# Designing a minibinder for a DUF2116 family Zn-ribbon protein

The target is a DUF2116 family Zn-ribbon domain-containing protein from Chitinophagaceae.

Target sequence: MKKKPHRCMSCKKHLTGRVDKKFCDDYCRSAFNNKKYIIERGLIRRVNYLLLKNRRILEALLAGSTSSISIMRNALASKGFQFGFCTHTWHAADGMKYFCCYDHAYSEPQNELLIIIRLHTKATATSIPYSES

Starting binder: SEEEEIEEVLRRIDRLFEEGKAFIEISIELQRLALKDYPLARKVVMRYKGYKSVEELRRKGVKPKGIRFEFTEDGDLIIKKVV

Folding the sequences together gives this model.
């Protein structure tokens, strides 16, 4: 009966010694654990970057004094907006569903037409921490 | 004619205002026009800005709804709802 190959989880070299041995040495153990941490951190940082990028695009379009704007979906996409990356959703009293990037949001009331808004301080304070869906 | 097309679009916009229809319906009309006939959309926007005077709005009984039409530097139509 052949034994399973017993290899270092980091460098993949054959291991000698105890059956429960996972790494050649402390260097391999540290490298393996560090690699996992870097990968996890990289994924989190990428999502945060996309959310921030999306917020900055929406902010620039609204230009301070404007309460809301409409723009075509493809025009927003051409500015580098990444659909599908939002912090939460908000269902407004008017029945519209908003996809929120922190304190800025968009809705698509009809196919291809987007409405972009800045969230009010009350909505921001209430909505963002408690998004349930 | 081109002038007749411009006037027809402007009449549709005025009708939407008179019916109390909101920012979304006007946005739909102009954004679809810009997709279908971009030069006409630009002429309509230019005419709309030059056409709306205080006396004309008062005579018609229509108040401004706080809507502005703009084109970005990239040429995209943006319709703004202002306070």
């Amino acid at each position: 009966m052949k034994k399973k190959p017993h290899r270092c989880m980091s460098c993949k070299k054959h291991l000698t010694g105890r059956v429960d041995k996972k790494f050649c040495d402390d260097y391999c153990r540290s490298a393996f654990n560090n690699k996992k941490y870097i990968i996890e951190r990289g994924l989190i940082r990428r999502v945060n970057y996309l959310l921030l990028k999306n917020r900055r695009i929406l902010e620039a379009l609204l230009a301070g004094s404007t309460s809301s704007i409409s723009i075509m979906r493809n025009a927003l996409a051409s500015k580098g907006f990444q659909f599908g990356f939002c912090t939460h959703t908000w269902h407004a009293a008017d029945g519209m569903k908003y996809f929120c990037c922190y304190d800025h949001a968009y809705s698509e009331p009809q196919n291809e037409l987007l409405i972009i808004i800045r969230l009010h301080t009350k909505a921001t304070a209430t909505s963002i921490p408690y998004s349930e869906s | 004619s081109e002038e007749e097309e411009i006037e027809e679009v402007l009449r549709r916009i005025d009708r939407l205002f008179e019916e109390g229809k909101a920012f979304i319906e006007i946005s739909i009309e102009l954004q679809r026009l810009a997709l279908k006939d971009y030069p006409l959309a630009r002429k309509v926007v230019m005419r709309y800005k030059g056409y709306k005077s205080v006396e004309e709005l008062r005579r018609k009984g229509v108040k401004p709804k706080g809507i502005r039409f703009e084109f970005t530097e990239d040429g995209d139509l943006i319709i703004k709802k202002v306070v």

All structures and binding changes here are computed predictions, not measurements.

## The binder's helices and second strand

What do the binder swaps Phe17→Met and Ile24→Leu do to binding? It is predicted to strengthen, and this variant becomes the best design so far. In the second helix, Ile24 rests on the target's Met96 and Pro109, whereas Leu24 meets Pro109 and Ile115. The binder's Val82 also gains contact with the target's Ser65. Leucine may fit this nonpolar patch better, though position 17, in the first helix and away from the interface, could also contribute.

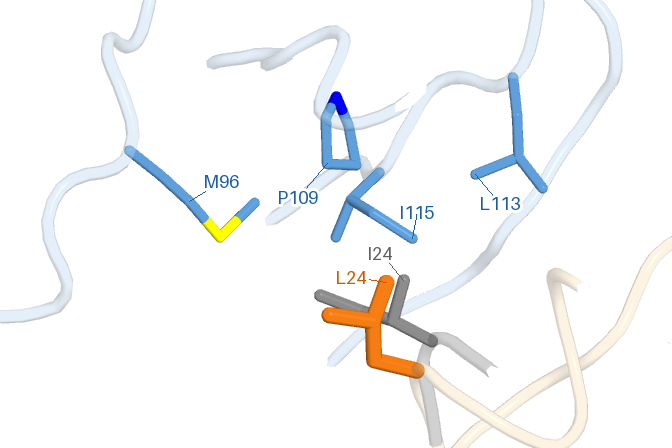
Ile24→Leu near target Met96, Pro109, Leu113 and Ile115, with the old side chain gray, the new one orange and target residues blue. Each close-up shows one of several predicted models, with close polar atoms joined by dashes; the discussion ignores those that don't recur across predictions.

Would Glu25→Pro with Lys81→Glu make the binder worse or better? Far worse, the model predicts, with no reliable placement on the target. Lys81, in the second strand, forms backbone hydrogen bonds with the target's Ser67 and Ser68, which glutamate could also make. Glu25 has no lasting target contact, but proline lacks a backbone NH and plausibly disrupts the second helix.

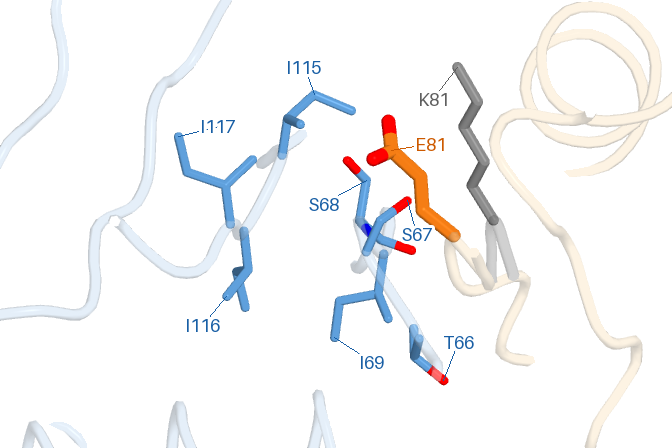
Lys81→Glu laid onto the earlier pose, near target residues Thr66 to Ile69 and Ile115 to Ile117.

Would Leu24→Lys with Lys80→Ala hurt the binder's grip? Yes, predicted binding falls sharply, and the complex becomes uncertain. One swap brings charge to the target's nonpolar Pro109 and Ile115. The other removes the long side chain lying against its Thr66 and Ile69. Either could be costly.

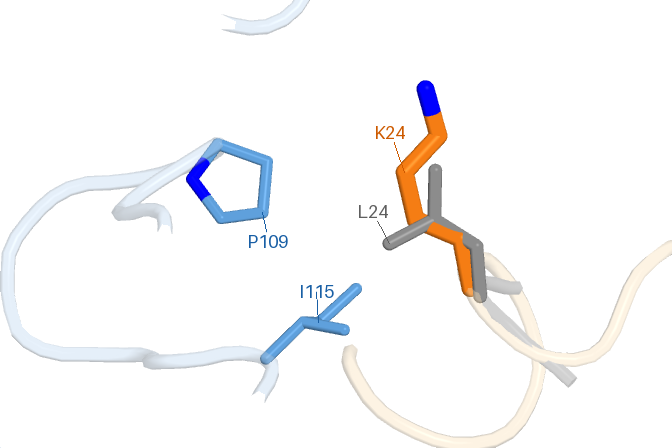
Leu24→Lys beside target Pro109 and Ile115.

What follows from Leu24→Met with Lys80→Trp? Modelled binding becomes much weaker. Met24 keeps leucine's partners and adds the target's Met96, while Trp80 trades the target's Thr66 for Leu62 and Ser67, retaining Ile69. However, binder residues 81 and 83 lose backbone bonds to the target's Ser67 and Ser65, and Val82 leaves Ser65. The bulky ring may pry the strand's end away.

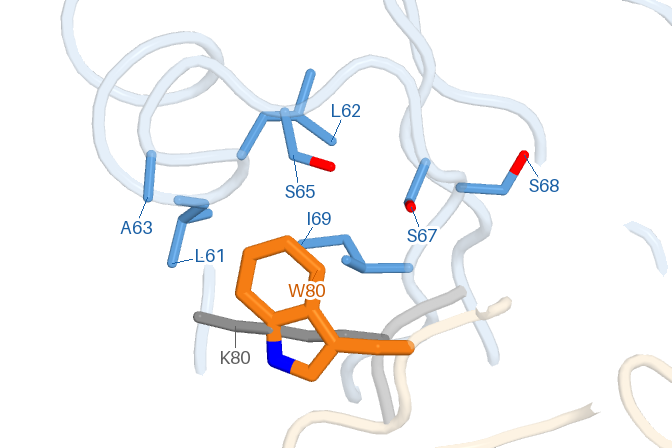
Lys80→Trp among target Leu61, Leu62, Ala63, Ser65 and Ser67 to Ile69.

## Around the target's Ile69 to Ala75

Would the binder be worse or better with Arg32→Leu and Ile78→Val? Much worse in the prediction, which finds no convincing complex. Leucine cannot replace the hydrogen bond from Arg32, in the second helix, to the target's Gln110. Valine shortens a strand side chain that covers the target's Ile69 and Ile71. The two effects cannot be separated here.

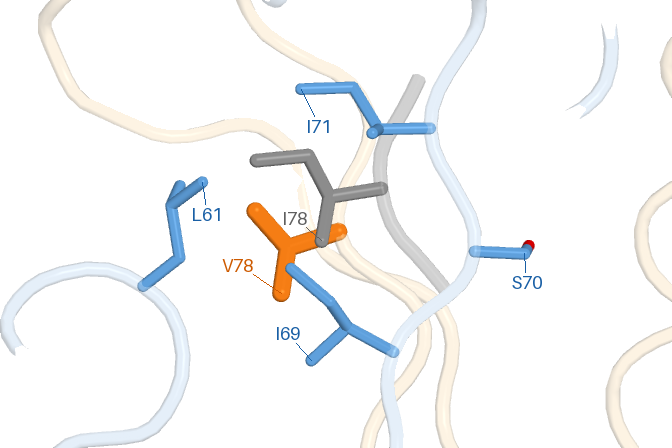
Ile78→Val laid onto the earlier pose, near target Leu61, Ile69, Ser70 and Ile71.

Would Gln31→Met with Asp76→Arg loosen the grip? Yes, greatly, according to the model, and the binding position is left in doubt. From the second helix, Gln31 hydrogen-bonds to both backbone and side chain of the target's Ser70 and touches its Met72 and Leu113. Methionine lacks the amide for those bonds. Arginine also reverses the charge beside the target's Ala75, near its positive Lys79, which may add repulsion.

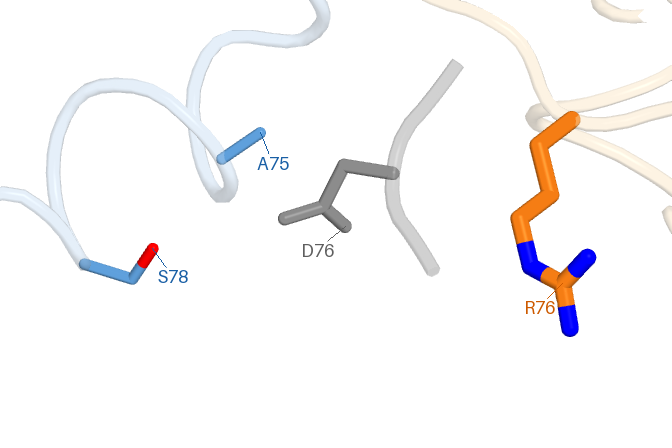
Asp76→Arg laid onto the earlier pose, near target Ala75 and Ser78.

How do the strand swaps Leu77→Val and Ile78→Leu affect binding? It is expected to weaken greatly, and no dependable arrangement emerges. Leu77 only grazes the target's Ser70 and Ile71, while Ile78 sits against Ile69 and Ile71. The contacts hardly explain so large a loss from such mild swaps, but Leu77 may support the binder's own fold.

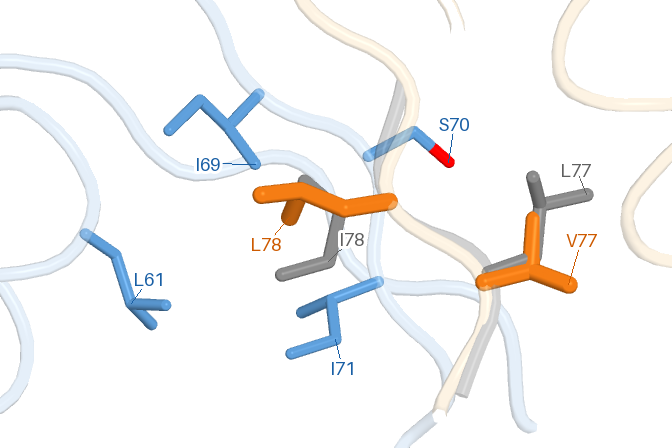
Ile78→Leu and Leu77→Val near target Leu61, Ile69, Ser70 and Ile71.

Is the binder worse or better with Leu77→Ser and Ile78→Phe? It is predicted to be far worse, again without a trustworthy fit. Serine strips nonpolar bulk from position 77, and phenylalanine may crowd the target's Ile69 and Ile71. Both variants that shrink Leu77 fare badly, though both also alter its neighbor.

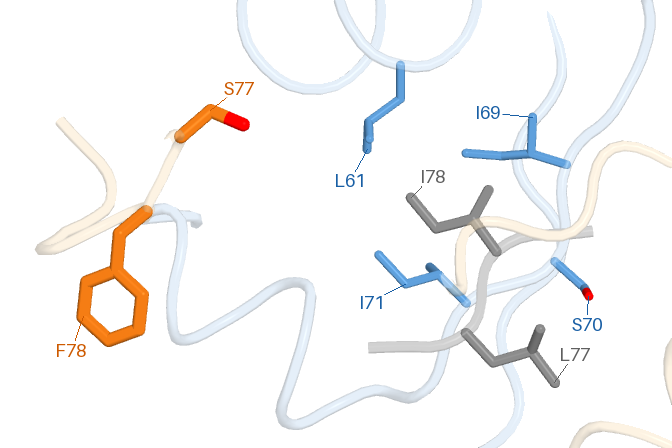
Ile78→Phe and Leu77→Ser laid onto the earlier pose, near target Leu61, Ile69, Ser70 and Ile71.

## The helices and their surroundings

Would Asp14→Asn with Leu30→Met hurt the grip? No, predicted binding improves, and this is now the best design so far. These positions, in the first and second helices, make no regular target contact before or after. The binder's Leu35 even loses its packing against the target's Met72, so the contacts leave the gain unexplained.

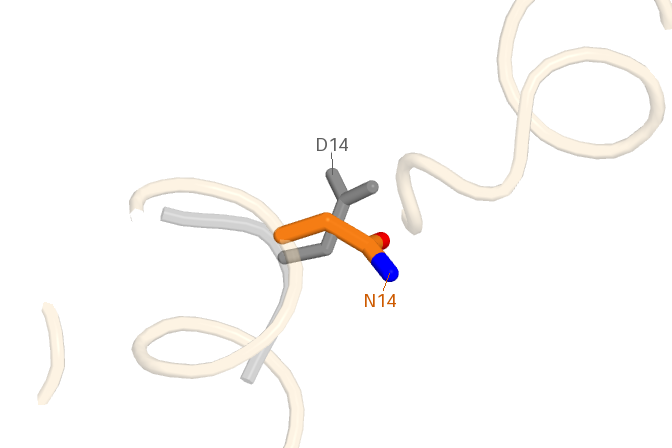
Asp14→Asn, with no target residue close enough to draw.

What consequence do Phe23→Lys and Leu24→Ser have? Computed binding drops steeply, and the model cannot place the binder with confidence. Phe23, in the second helix, covers the target's Ser68, Ile69 and Ile115, and Leu24 continues the cover to Pro109. A charged residue and a small polar one probably cannot shield this largely nonpolar surface from water.

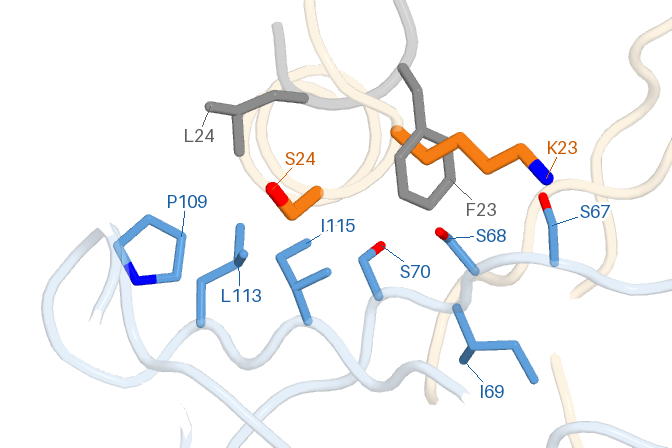
Phe23→Lys and Leu24→Ser laid onto the earlier pose, near target Ser67 to Ser70, Pro109, Leu113 and Ile115.

Would Leu24→Lys with Asp76→Glu leave the binder worse or better? Worse, by prediction. Glu76 still touches the target's Ala75, but Lys24 merely brushes Met96 and Pro109 and loses Ile115. The binder's Ser27 also loses its hydrogen bond to the target's Ser70. Lysine seems the likelier cause, since it gives up leucine's close packing.

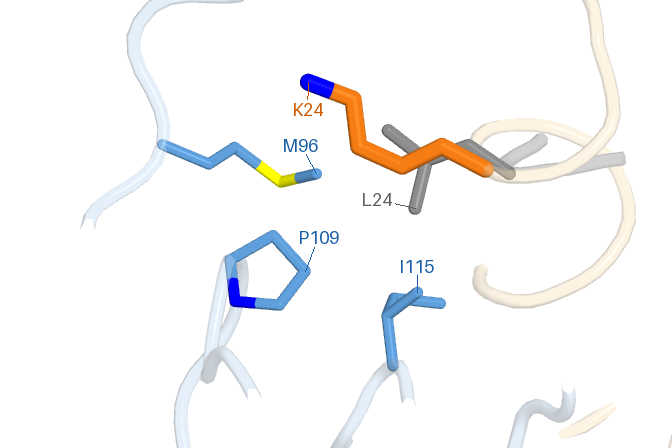
Leu24→Lys near target Met96, Pro109 and Ile115.

Would Tyr38→Lys with Gly50→Lys weaken the hold? No, it is expected to strengthen, making this variant the best design so far. Both positions lie in the third helix, without steady target contact in either form. Lysine favors helices more than glycine does, so a steadier fold is possible, but the contacts offer no explanation.

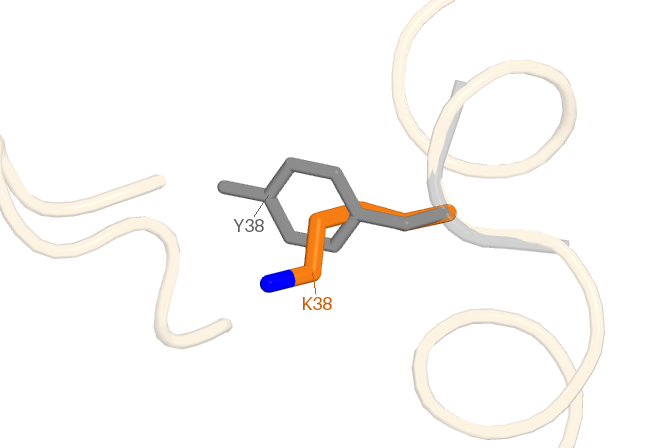
Tyr38→Lys, with no target residue near enough to show.

What do Leu35→Met and Ile78→Leu do to binding? Modelled binding stays about the same, and the swaps are not kept. In the second helix, Met35 settles against the target's Met72, which Leu35 scarcely reaches. Leu78 keeps the target's Ile71 but loses Ile69, so gain and loss may cancel. Leucine is tolerable at 78 here, which points suspicion at Val77 in the earlier pairing.

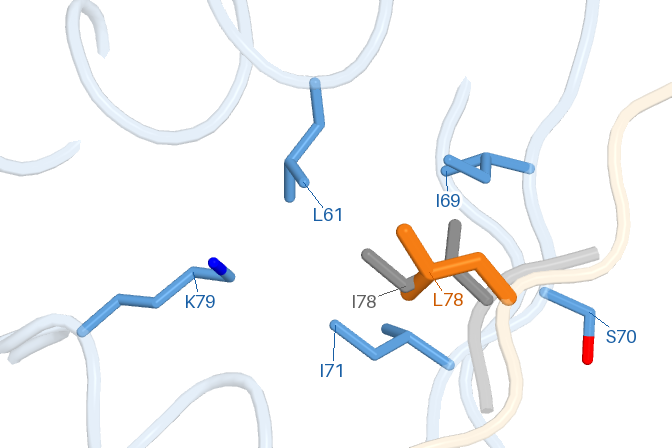
Ile78→Leu near target Leu61, Ile69, Ser70, Ile71 and Lys79.

## Along the target's Ser65 to Ser70

Would Leu24→Met with Lys81→Phe make the binder worse or better? Worse, the model suggests. Met24 reaches the target's Met96 and Pro109 but gives up Ile115. Phe81 retains the backbone bonds to the target's Ser67 and Ser68 but no longer leans on Ser68, and the binder's Val83 loses its backbone bond to the target's Ser65. Poorer helix packing or a loosened strand end could be responsible.

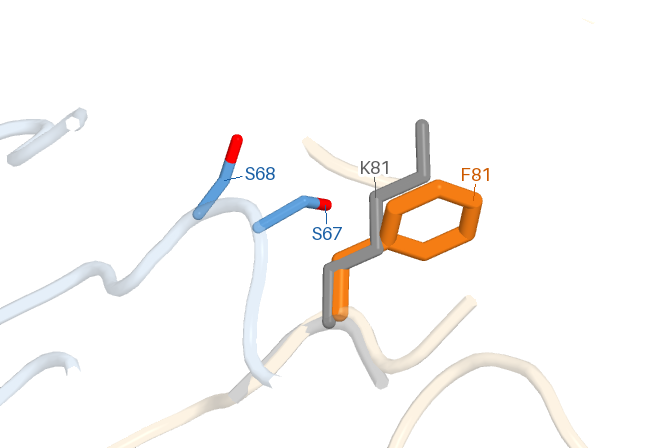
Lys81→Phe beside target Ser67 and Ser68.

Would Phe23→Leu with Lys81→Leu hurt the grip? Yes, predicted binding is much weaker. Leu23 keeps the target's Ser68, Ile69 and Ile115 but misses Ser70. Leu81 holds its backbone bonds and shifts its side chain from the target's Ser68 to Pro129. Although the binder's Ser27 gains the target's Leu113, Leu24 loses Ile115 and Gln31 loses both hydrogen bonds to Ser70. Removing the aromatic ring may unseat the helix.

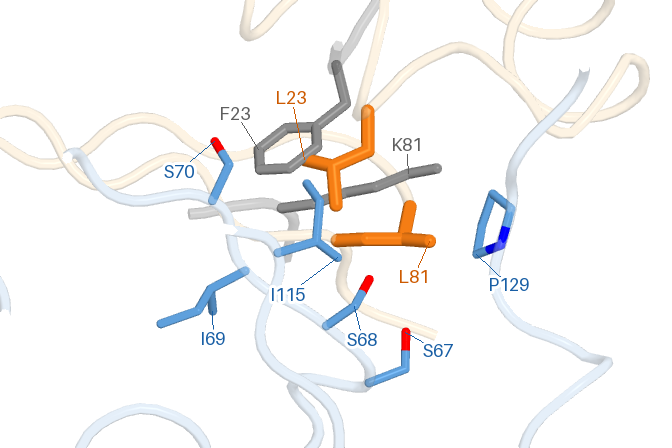
Lys81→Leu and Phe23→Leu near target Ser67 to Ser70, Ile115 and Pro129.

What effect do Gly20→Glu and Lys81→Glu have? Binding is predicted to strengthen, and both swaps join the best design so far. Position 20, in a loop, has no steady target contact either way. Glu81 stops packing against the target's Ser68 but preserves the backbone bonds to Ser67 and Ser68. Added negative charge may suit this lysine- and arginine-rich target, though neither swap is tested alone. The result also implicates Pro25 in the earlier Glu81 variant.

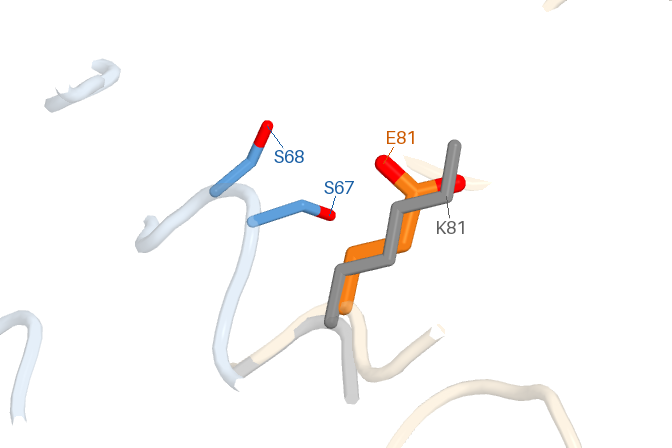
Lys81→Glu beside target Ser67 and Ser68.

Would Ile79→Tyr with Lys80→Tyr make the binder worse or better? Far worse in the model, with no credible docking. Ile79 pairs its backbone with the target's Ser70 and rests against it, while Lys80 lies along Thr66 and Ile69. Two large rings may obstruct the strand pairing, much as tryptophan at 80 appears to.

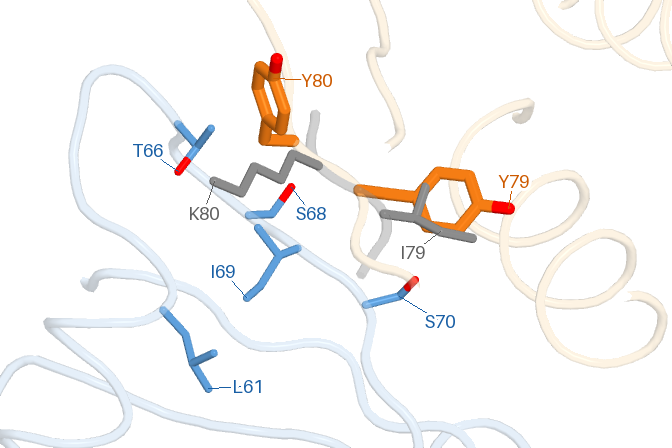
Lys80→Tyr and Ile79→Tyr near target Leu61, Thr66, Ser68, Ile69 and Ser70.

## What this target asks of a binder

The best design overall carries Asp14→Asn, Phe17→Met, Gly20→Glu, Ile24→Leu, Leu30→Met, Tyr38→Lys, Gly50→Lys and Lys81→Glu. It is predicted to bind far better than the start, through a confidently modelled interface.

Final binder: SEEEEIEEVLRRINRLMEEEKAFLEISIEMQRLALKDKPLARKVVMRYKKYKSVEELRRKGVKPKGIRFEFTEDGDLIIKEVV

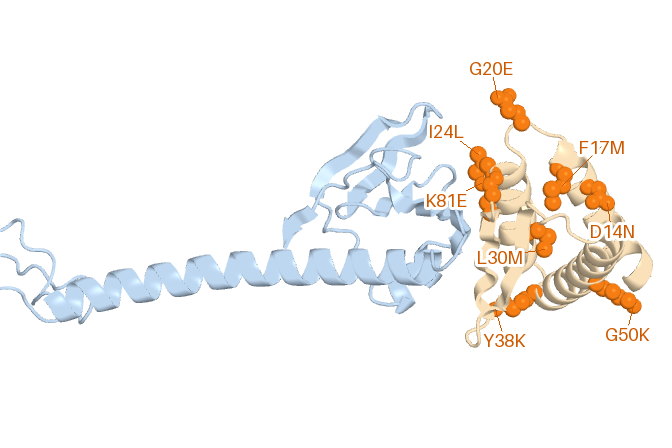
The final complex, with the target pale blue, the binder pale orange and side chains that differ from the start as orange spheres.

The predictions favor a binder strand that pairs with the target's Ser67, Ser68 and Ser70 through the backbone of positions 79 and 81. Along it, they favor leucine at 77, isoleucine or leucine at 78 against the target's Ile71, isoleucine at 79 and a long, slender lysine at 80. Glutamate suits 81, with Asp76 and Val82 touching the target at either end.

On the second helix, they favor aromatic Phe23 and aliphatic Leu24 over the target's Ile69, Pro109 and Ile115, with Ile28 against its Leu113. Polar Ser27 and Gln31 supply hydrogen bonds to the target's Ser70. Swaps away from the interface can also help, for reasons the contacts do not reveal.

Because every variant pairs two swaps, the cautions are inferences. The predictions favor avoiding proline in the second helix, charged or small polar residues at 23 and 24, smaller side chains at 23 and 77, loss of the amide at 31, and bulky rings at 78 to 81.